Side-chain replacements in a minibinder against a DUF3006 protein

The target is a DUF3006 domain-containing protein from Robinsoniella.

Target sequence: MFVIDRIEKKYAVCEMEDKTMINILIEKLPSGCKEGSCLELNENGEYIILEEETVQRKKRMEERFSRLFQK

Starting binder sequence: NPNLTYKEAIELVKRKAKEVAKRTKTPREFAEAMIPVVEDVLSGFPEFAAEFVELLRMNGDVAYKFFMKNVAILEAQ

Predicted starting complex, target first:
């Protein structure tokens, strides 16, 4: 699993599990990818969006923000 | 207390976020501009400043929407 850090004109900068950053051409990514999308490479060499993990990651971020403002 | 409390620092972050939103064009630009603001305003609370900065770097769109929905919009209403 890896996460899109940001999207440039022709590539997405992705954060891998080992915290290294790699560039992946946007044309190789499934439609609907954006900053914060969680992806994996399947057995067929295709990138797929992990929709549930993407939603949970966003939810965890929102909860962390909320706690910082509630202290 | 004569020192800036955490609550006072958070209110200052909220005011500065409104100003930053006016001068930035994209959610990522907003989040990046907020990093030095958070580091300065929350300098007395380095653990919380670090958490804020981490979140701002993780996803600019989520950060921007959170500020507009839960911080700046509340003051506009």
């Amino acid at each position: 699993m890896f996460v899109i850090d940001r999207i440039e004109k022709k590539y997405a900068v992705c954060e891998m599990e080992d915290k290294t950053m790699i560039n992946i051409l946007i044309e190789k990514l499934p439609s609907g990818c954006k900053e914060g999308s969680c992806l994996e490479l399947n057995e067929n060499g295709e990138y797929i969006i992990l929709e549930e993990e993407t939603v949970q990651r966003k939810k965890r971020m929102e909860e962390r923000f909320s706690r910082l403002f509630q202290k | 207390n004569p020192n800036l409390t955490y609550k006072e620092a958070i209110e200052l972050v909220k005011r500065k976020a409104k100003e930053v939103a006016k001068r930035t064009k994209t959610p990522r630009e907003f989040a990046e501009a907020m990093i030095p603001v958070v580091e300065d305003v929350l300098s007395g609370f380095p653990e919380f400043a670090a958490e804020f900065v981490e979140l701002l770097r993780m996803n600019g769109d989520v950060a921007y929407k959170f500020f507009m929905k839960n911080v700046a919009i509340l003051e506009a209403q």

Nothing here is measured in an experiment; both the structures and the effects on binding are computed predictions.

True or false: changing the binder's methionine 58 to glutamine, in helix 3, strengthens predicted binding.

Result: False; predicted binding is essentially unchanged. Both side chains rest against the target's Met61, suggesting that a polar group of similar length can serve here. The starting design remains the current lead.

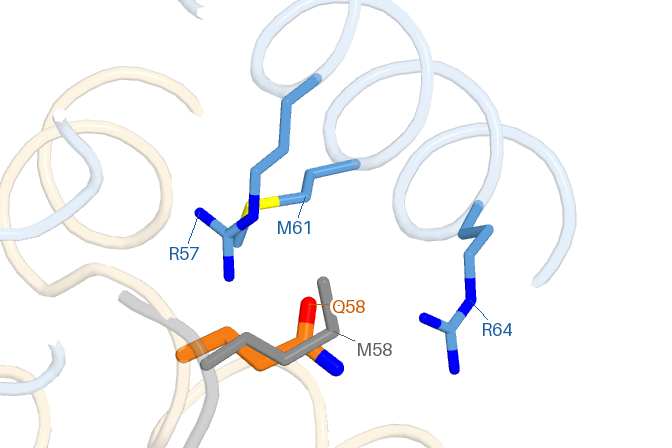
Methionine 58 to glutamine, with the old side chain gray, the new one orange, and target Arg57, Met61 and Arg64 blue. Throughout, dashed lines are the polar contacts of just the one model drawn; only those that persist from model to model count as bonds in the text.

Should we expect tyrosine 6 to isoleucine, in helix 1, to boost binding?

Result: No, expect a decline. Tyrosine touches the target's Leu68 and Lys71 and hydrogen-bonds to the Leu68 backbone. Isoleucine has neither its reach nor its hydroxyl, a plausible cause, although the mutant cannot be placed reliably on the target.

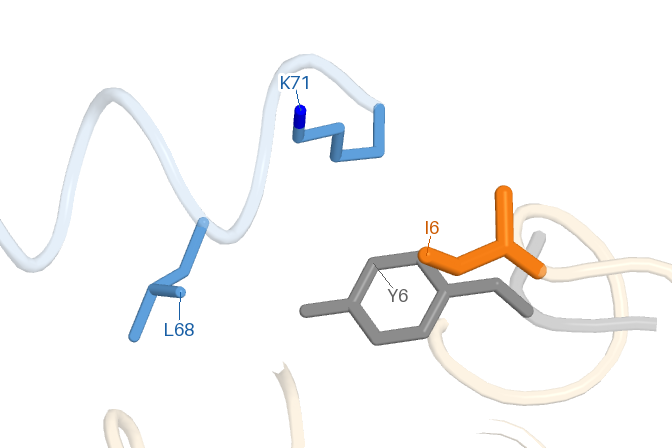
Tyrosine 6 to isoleucine, with target Leu68 and Lys71.

Is asparagine 59 to glutamine, in the loop before helix 4, an upgrade over the current lead?

Result: No, it is predicted to be a sideways move. Glutamine keeps the hydrogen bond to the target's Glu35 backbone and the contacts with Glu35 and Met61. It also reaches target Gly36 and hydrogen-bonds to target Arg57, so extra contacts need not bring a gain.

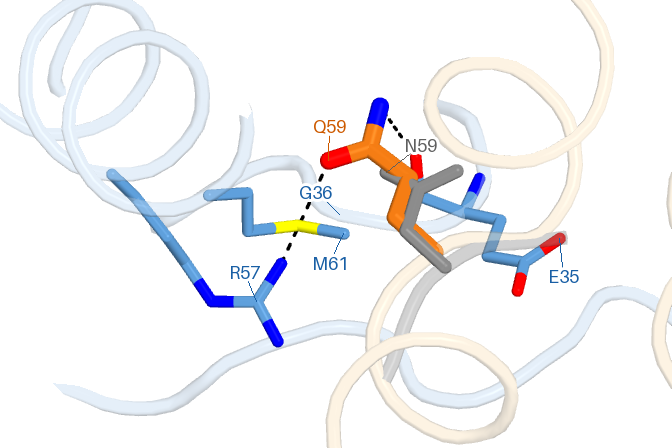
Asparagine 59 to glutamine, with target Glu35, Gly36, Arg57 and Met61.

True or false: lysine 14 to leucine, in helix 1, strengthens modelled binding.

Result: True, modelled binding improves. Either residue meets the target's Phe69, but leucine probably suits that nonpolar ring better than a charged side chain does. The binder's Val62 also gains contact with target Phe65. This mutant becomes the current lead.

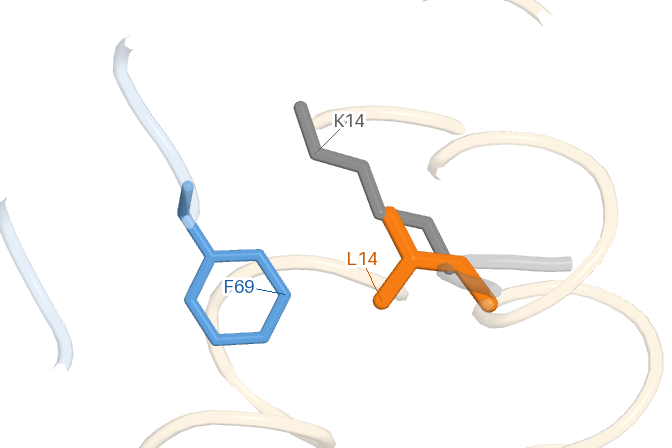
Lysine 14 to leucine, with target Phe69.

Should we expect a boost from phenylalanine 66 to tyrosine, in helix 4?

Result: No, expect about the same binding. Phenylalanine lies against the target's Glu62, Phe65, Ser66 and Phe69, whereas tyrosine keeps only Glu62 and Phe65. The lost contacts appear dispensable, and the current lead stands.

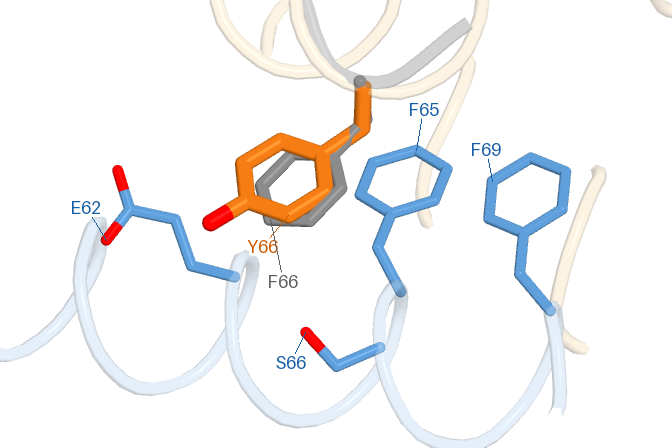
Phenylalanine 66 to tyrosine, with target Glu62, Phe65, Ser66 and Phe69.

Is valine 62 to glutamine together with phenylalanine 66 to glutamine, both in helix 4, an upgrade?

Result: No, the prediction is a sideways move. Gln62 keeps valine's contacts with the target's Lys58 and Met61, gives up Phe65, and adds a hydrogen bond to the Lys58 backbone. Gln66 retains only target Glu62 and Phe65. Gains and losses may cancel, and neither replacement is kept.

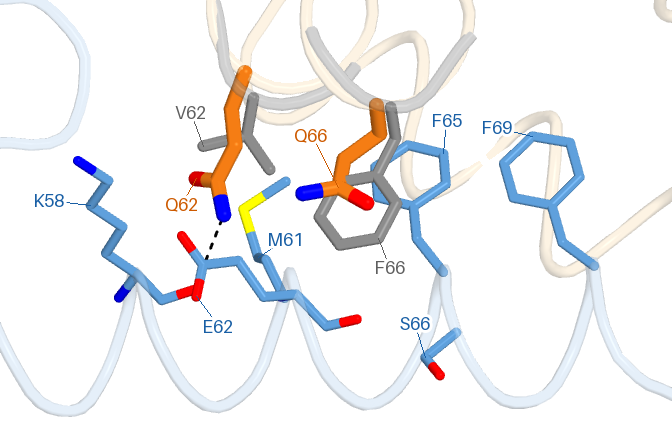
Valine 62 and phenylalanine 66 each to glutamine, with target Lys58, Met61, Glu62, Phe65, Ser66 and Phe69.

True or false: leucine 55 to glutamate plus methionine 58 to arginine, both in helix 3, strengthens predicted binding.

Result: False; predicted binding gets weaker. Glu55 loses leucine's contact with the target's Met61 and forms a salt bridge with target Arg64, while the binder's Glu51 and Glu54 lose theirs. Arg58 still touches Met61 but brings positive charge near the target's Arg57 and Arg64. Either replacement could be responsible.

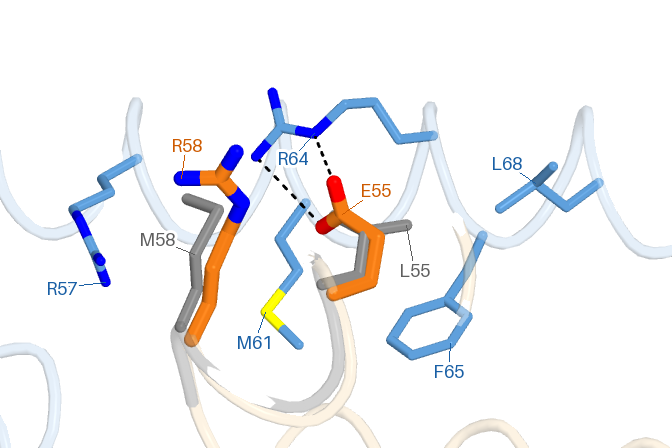
Leucine 55 to glutamate and methionine 58 to arginine, with target Arg57, Met61, Arg64, Phe65 and Leu68.

Should we expect leucine 55 to valine, paired with asparagine 70 to histidine in helix 4, to boost binding?

Result: No, expect no real change. The smaller valine still meets the target's Met61, Arg64 and Phe65, and histidine touches target Phe69 as asparagine does. The pair seems tolerated but is not carried forward.

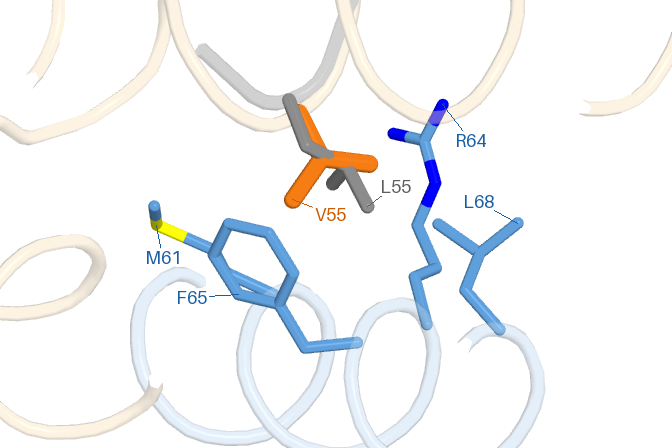
Leucine 55 to valine, with target Met61, Arg64, Phe65 and Leu68.

Is phenylalanine 52 to tyrosine, in helix 3, an upgrade over the current lead?

Result: No, it is computed to be about level. The ring stays against the target's Phe65 and Leu68 but no longer reaches Phe69. A hydroxyl apparently offers this nonpolar patch nothing extra, and phenylalanine stays.

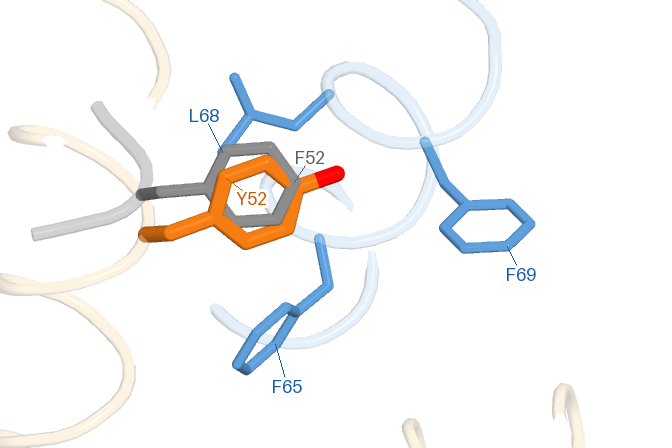
Phenylalanine 52 to tyrosine, with target Phe65, Leu68 and Phe69.

True or false: leucine 55 to methionine strengthens computed binding.

Result: False; computed binding weakens. Methionine touches the same target residues as leucine, Met61, Arg64 and Phe65, so the contacts do not explain the decline.

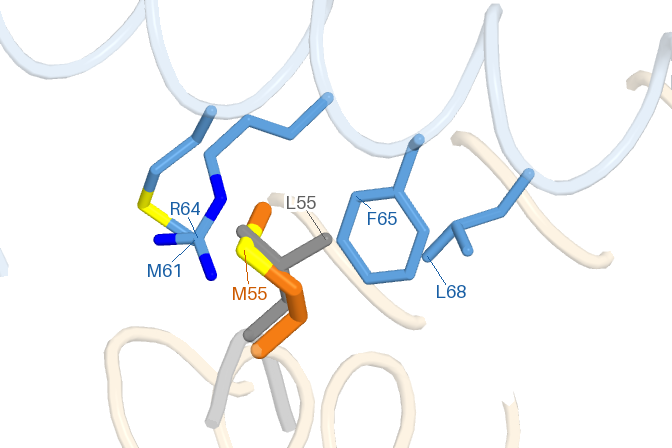
Leucine 55 to methionine, with target Met61, Arg64, Phe65 and Leu68.

Should we expect a boost from isoleucine 10 to histidine in helix 1, combined with alanine 63 to glutamate in helix 4?

Result: No, expect a steep decline. In the current lead, Ile10 touches the target's Phe69 and Ala63 sits against its Phe65. The mutant has no trustworthy bound arrangement. Polar groups may be unwelcome beside these rings, or position 63 may lack room, but the two replacements cannot be separated.

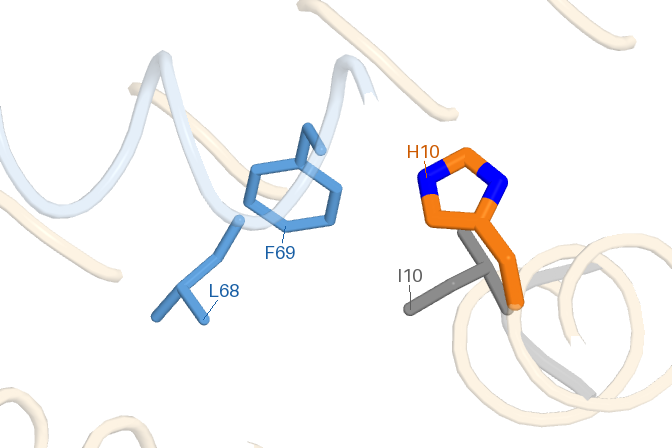
Isoleucine 10 to histidine, overlaid on the current lead's pose, with target Leu68 and Phe69.

Is arginine 28 to lysine in helix 2, together with alanine 63 to leucine, an upgrade?

Result: No, it is a large predicted downgrade. Arg28 forms salt bridges with the target's Asp5 and Glu35, and Ala63 lies against target Phe65. Where the mutant would sit is uncertain. Lysine may span the two acids poorly, or leucine may crowd the ring. Both mutants that enlarge Ala63 fare badly, though neither tests it alone.

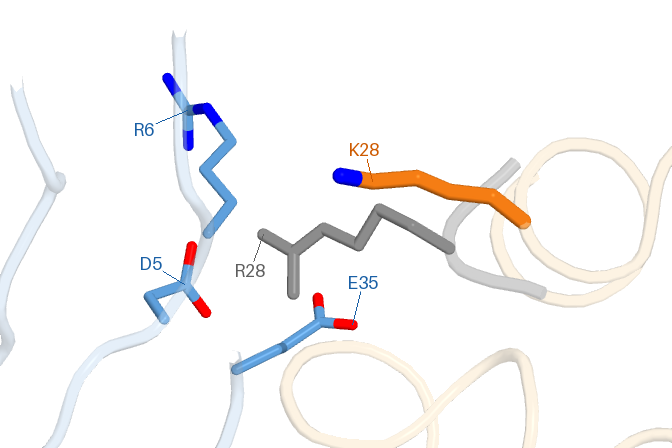
Arginine 28 to lysine, with target Asp5, Arg6 and Glu35.

True or false: phenylalanine 66 to methionine strengthens predicted binding.

Result: True, predicted binding improves. Methionine keeps the target's Glu62 and Phe65 and lets go of Ser66 and Phe69. A flexible nonpolar chain may fit more comfortably, but tyrosine and glutamine make the same contacts without a gain, so contacts alone do not explain it. The current lead now carries Leu14 and Met66.

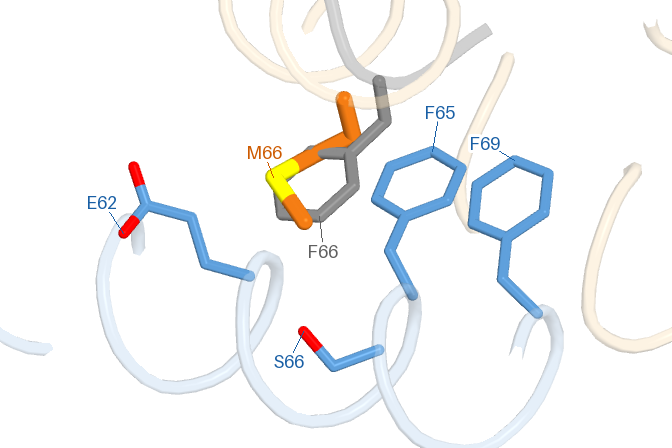
Phenylalanine 66 to methionine, with target Glu62, Phe65, Ser66 and Phe69.

Should we expect leucine 55 to phenylalanine plus arginine 57 to glutamate, both in the binder's helix 3, to boost binding?

Result: No, expect a sharp decline. Phe55 keeps the target's Met61 and Phe65 but loses Arg64, and the binder's Glu51 loses its salt bridge to that arginine. The binder's Arg57 only grazes target Asp5 and Glu35, and Glu57 just brushes Asp5. The bulky ring, the reversed charge near an acid, or both may be at fault.

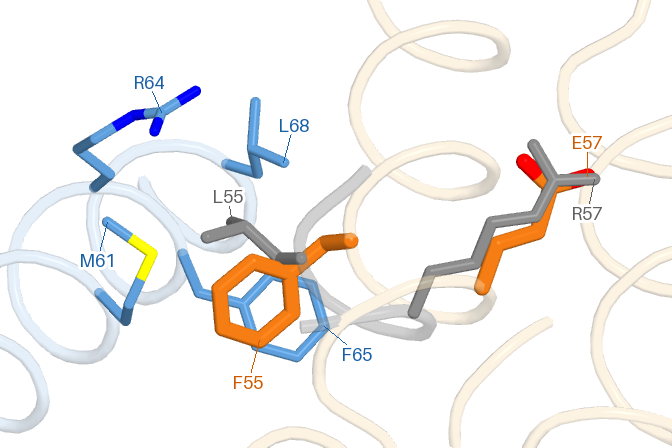
Leucine 55 to phenylalanine and arginine 57 to glutamate, with target Met61, Arg64, Phe65 and Leu68.

Is asparagine 70 to threonine an upgrade over the current lead?

Result: No, it is modelled as a sideways move. Both small polar residues touch the target's Phe69. The binder's Arg28 gains a hydrogen bond to the backbone of target Asp5 with no evident benefit, and asparagine stays.

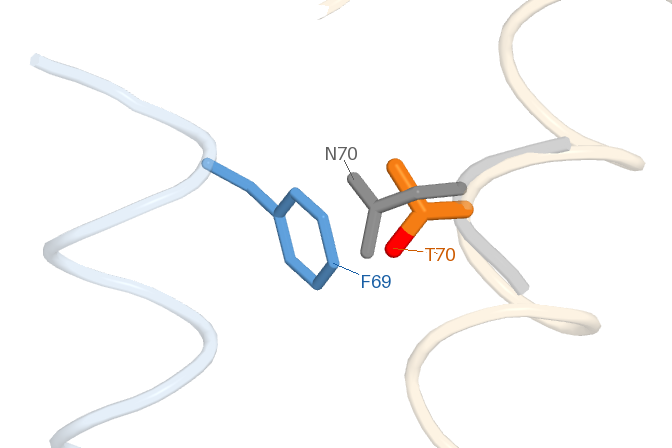
Asparagine 70 to threonine, with target Phe69.

True or false: phenylalanine 48 to aspartate in helix 3, with aspartate 61 to glutamate in helix 4, strengthens modelled binding.

Result: True, modelled binding improves. Asp48 preserves the contacts with the target's Leu68 and Lys71 and adds a salt bridge to Lys71. The longer Glu61 forms a salt bridge with target Lys34, which aspartate scarcely reaches. Pairing acids with these lysines probably helps, though neither replacement can be credited alone. Both join the current lead.

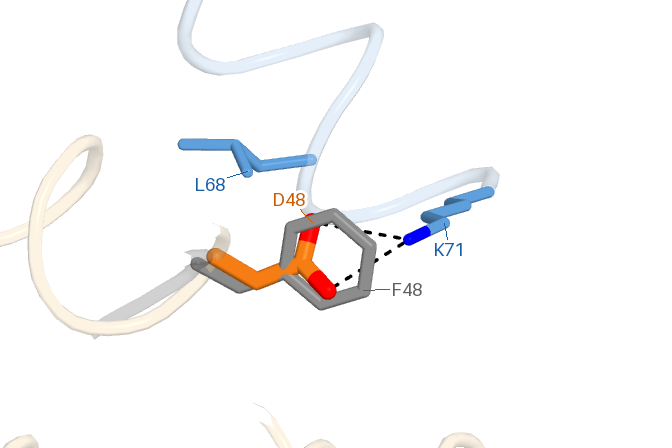
Phenylalanine 48 to aspartate, with target Leu68 and Lys71.

Should we expect methionine 66 to glutamine to boost binding?

Result: No, expect little change. Glutamine, similar in length and flexibility, keeps the contacts with the target's Glu62 and Phe65, while the binder's Lys65 loses its salt bridge to Glu62. Methionine is retained.

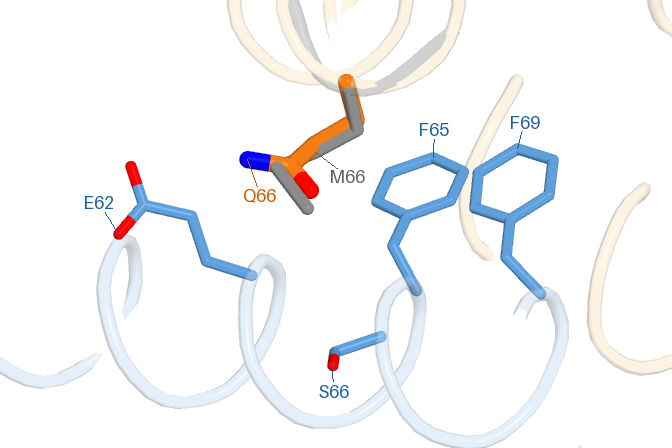
Methionine 66 to glutamine, with target Glu62, Phe65, Ser66 and Phe69.

The best design of the series combines lysine 14 to leucine, phenylalanine 48 to aspartate, aspartate 61 to glutamate and phenylalanine 66 to methionine. It is predicted to bind far better than the start, with a confidently modelled interface.

Final binder sequence: NPNLTYKEAIELVLRKAKEVAKRTKTPREFAEAMIPVVEDVLSGFPEDAAEFVELLRMNGEVAYKMFMKNVAILEAQ

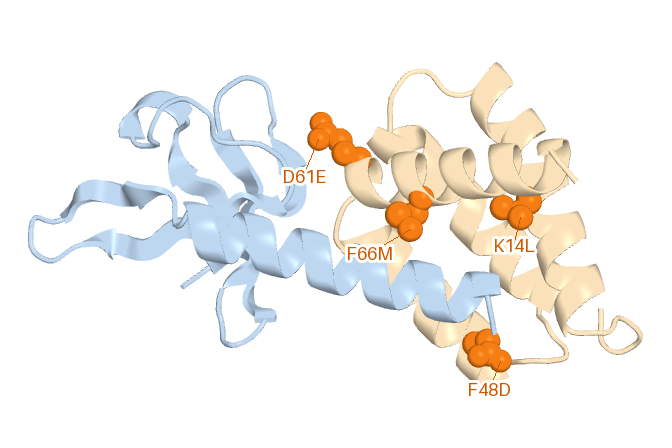
The whole final complex, with the target pale blue, the binder pale orange, and side chains that differ from the start as orange spheres.

What, then, does this target want? The predictions favor a mostly nonpolar face against its helical Met61, Phe65, Leu68 and Phe69, supplied by the binder's Leu14, Phe52, Leu55, Val62, Ala63, Met66 and Phe67. At binder position 14, leucine is preferred to lysine. At 66, methionine is preferred to phenylalanine, with glutamine about level with methionine. Positions 52, 58, 59 and 70 accept the modest changes tried.

Around that face, the predictions favor keeping the binder's Tyr6, Asn59 and Gly60 hydrogen-bonded to the target, and matching its charges. That means binder Arg28 by target Asp5 and Glu35, binder Glu51 and Glu54 by target Arg64, and acids at binder positions 48 and 61 by target Lys71 and Lys34.

They disfavor isoleucine at binder position 6 and methionine at 55. On the less certain evidence of paired replacements, they also argue against enlarging Ala63, putting charge or a ring at 55, or placing arginine at 58 beside the target's own arginines, and they suggest caution in replacing the binder's Ile10, Arg28 or Arg57.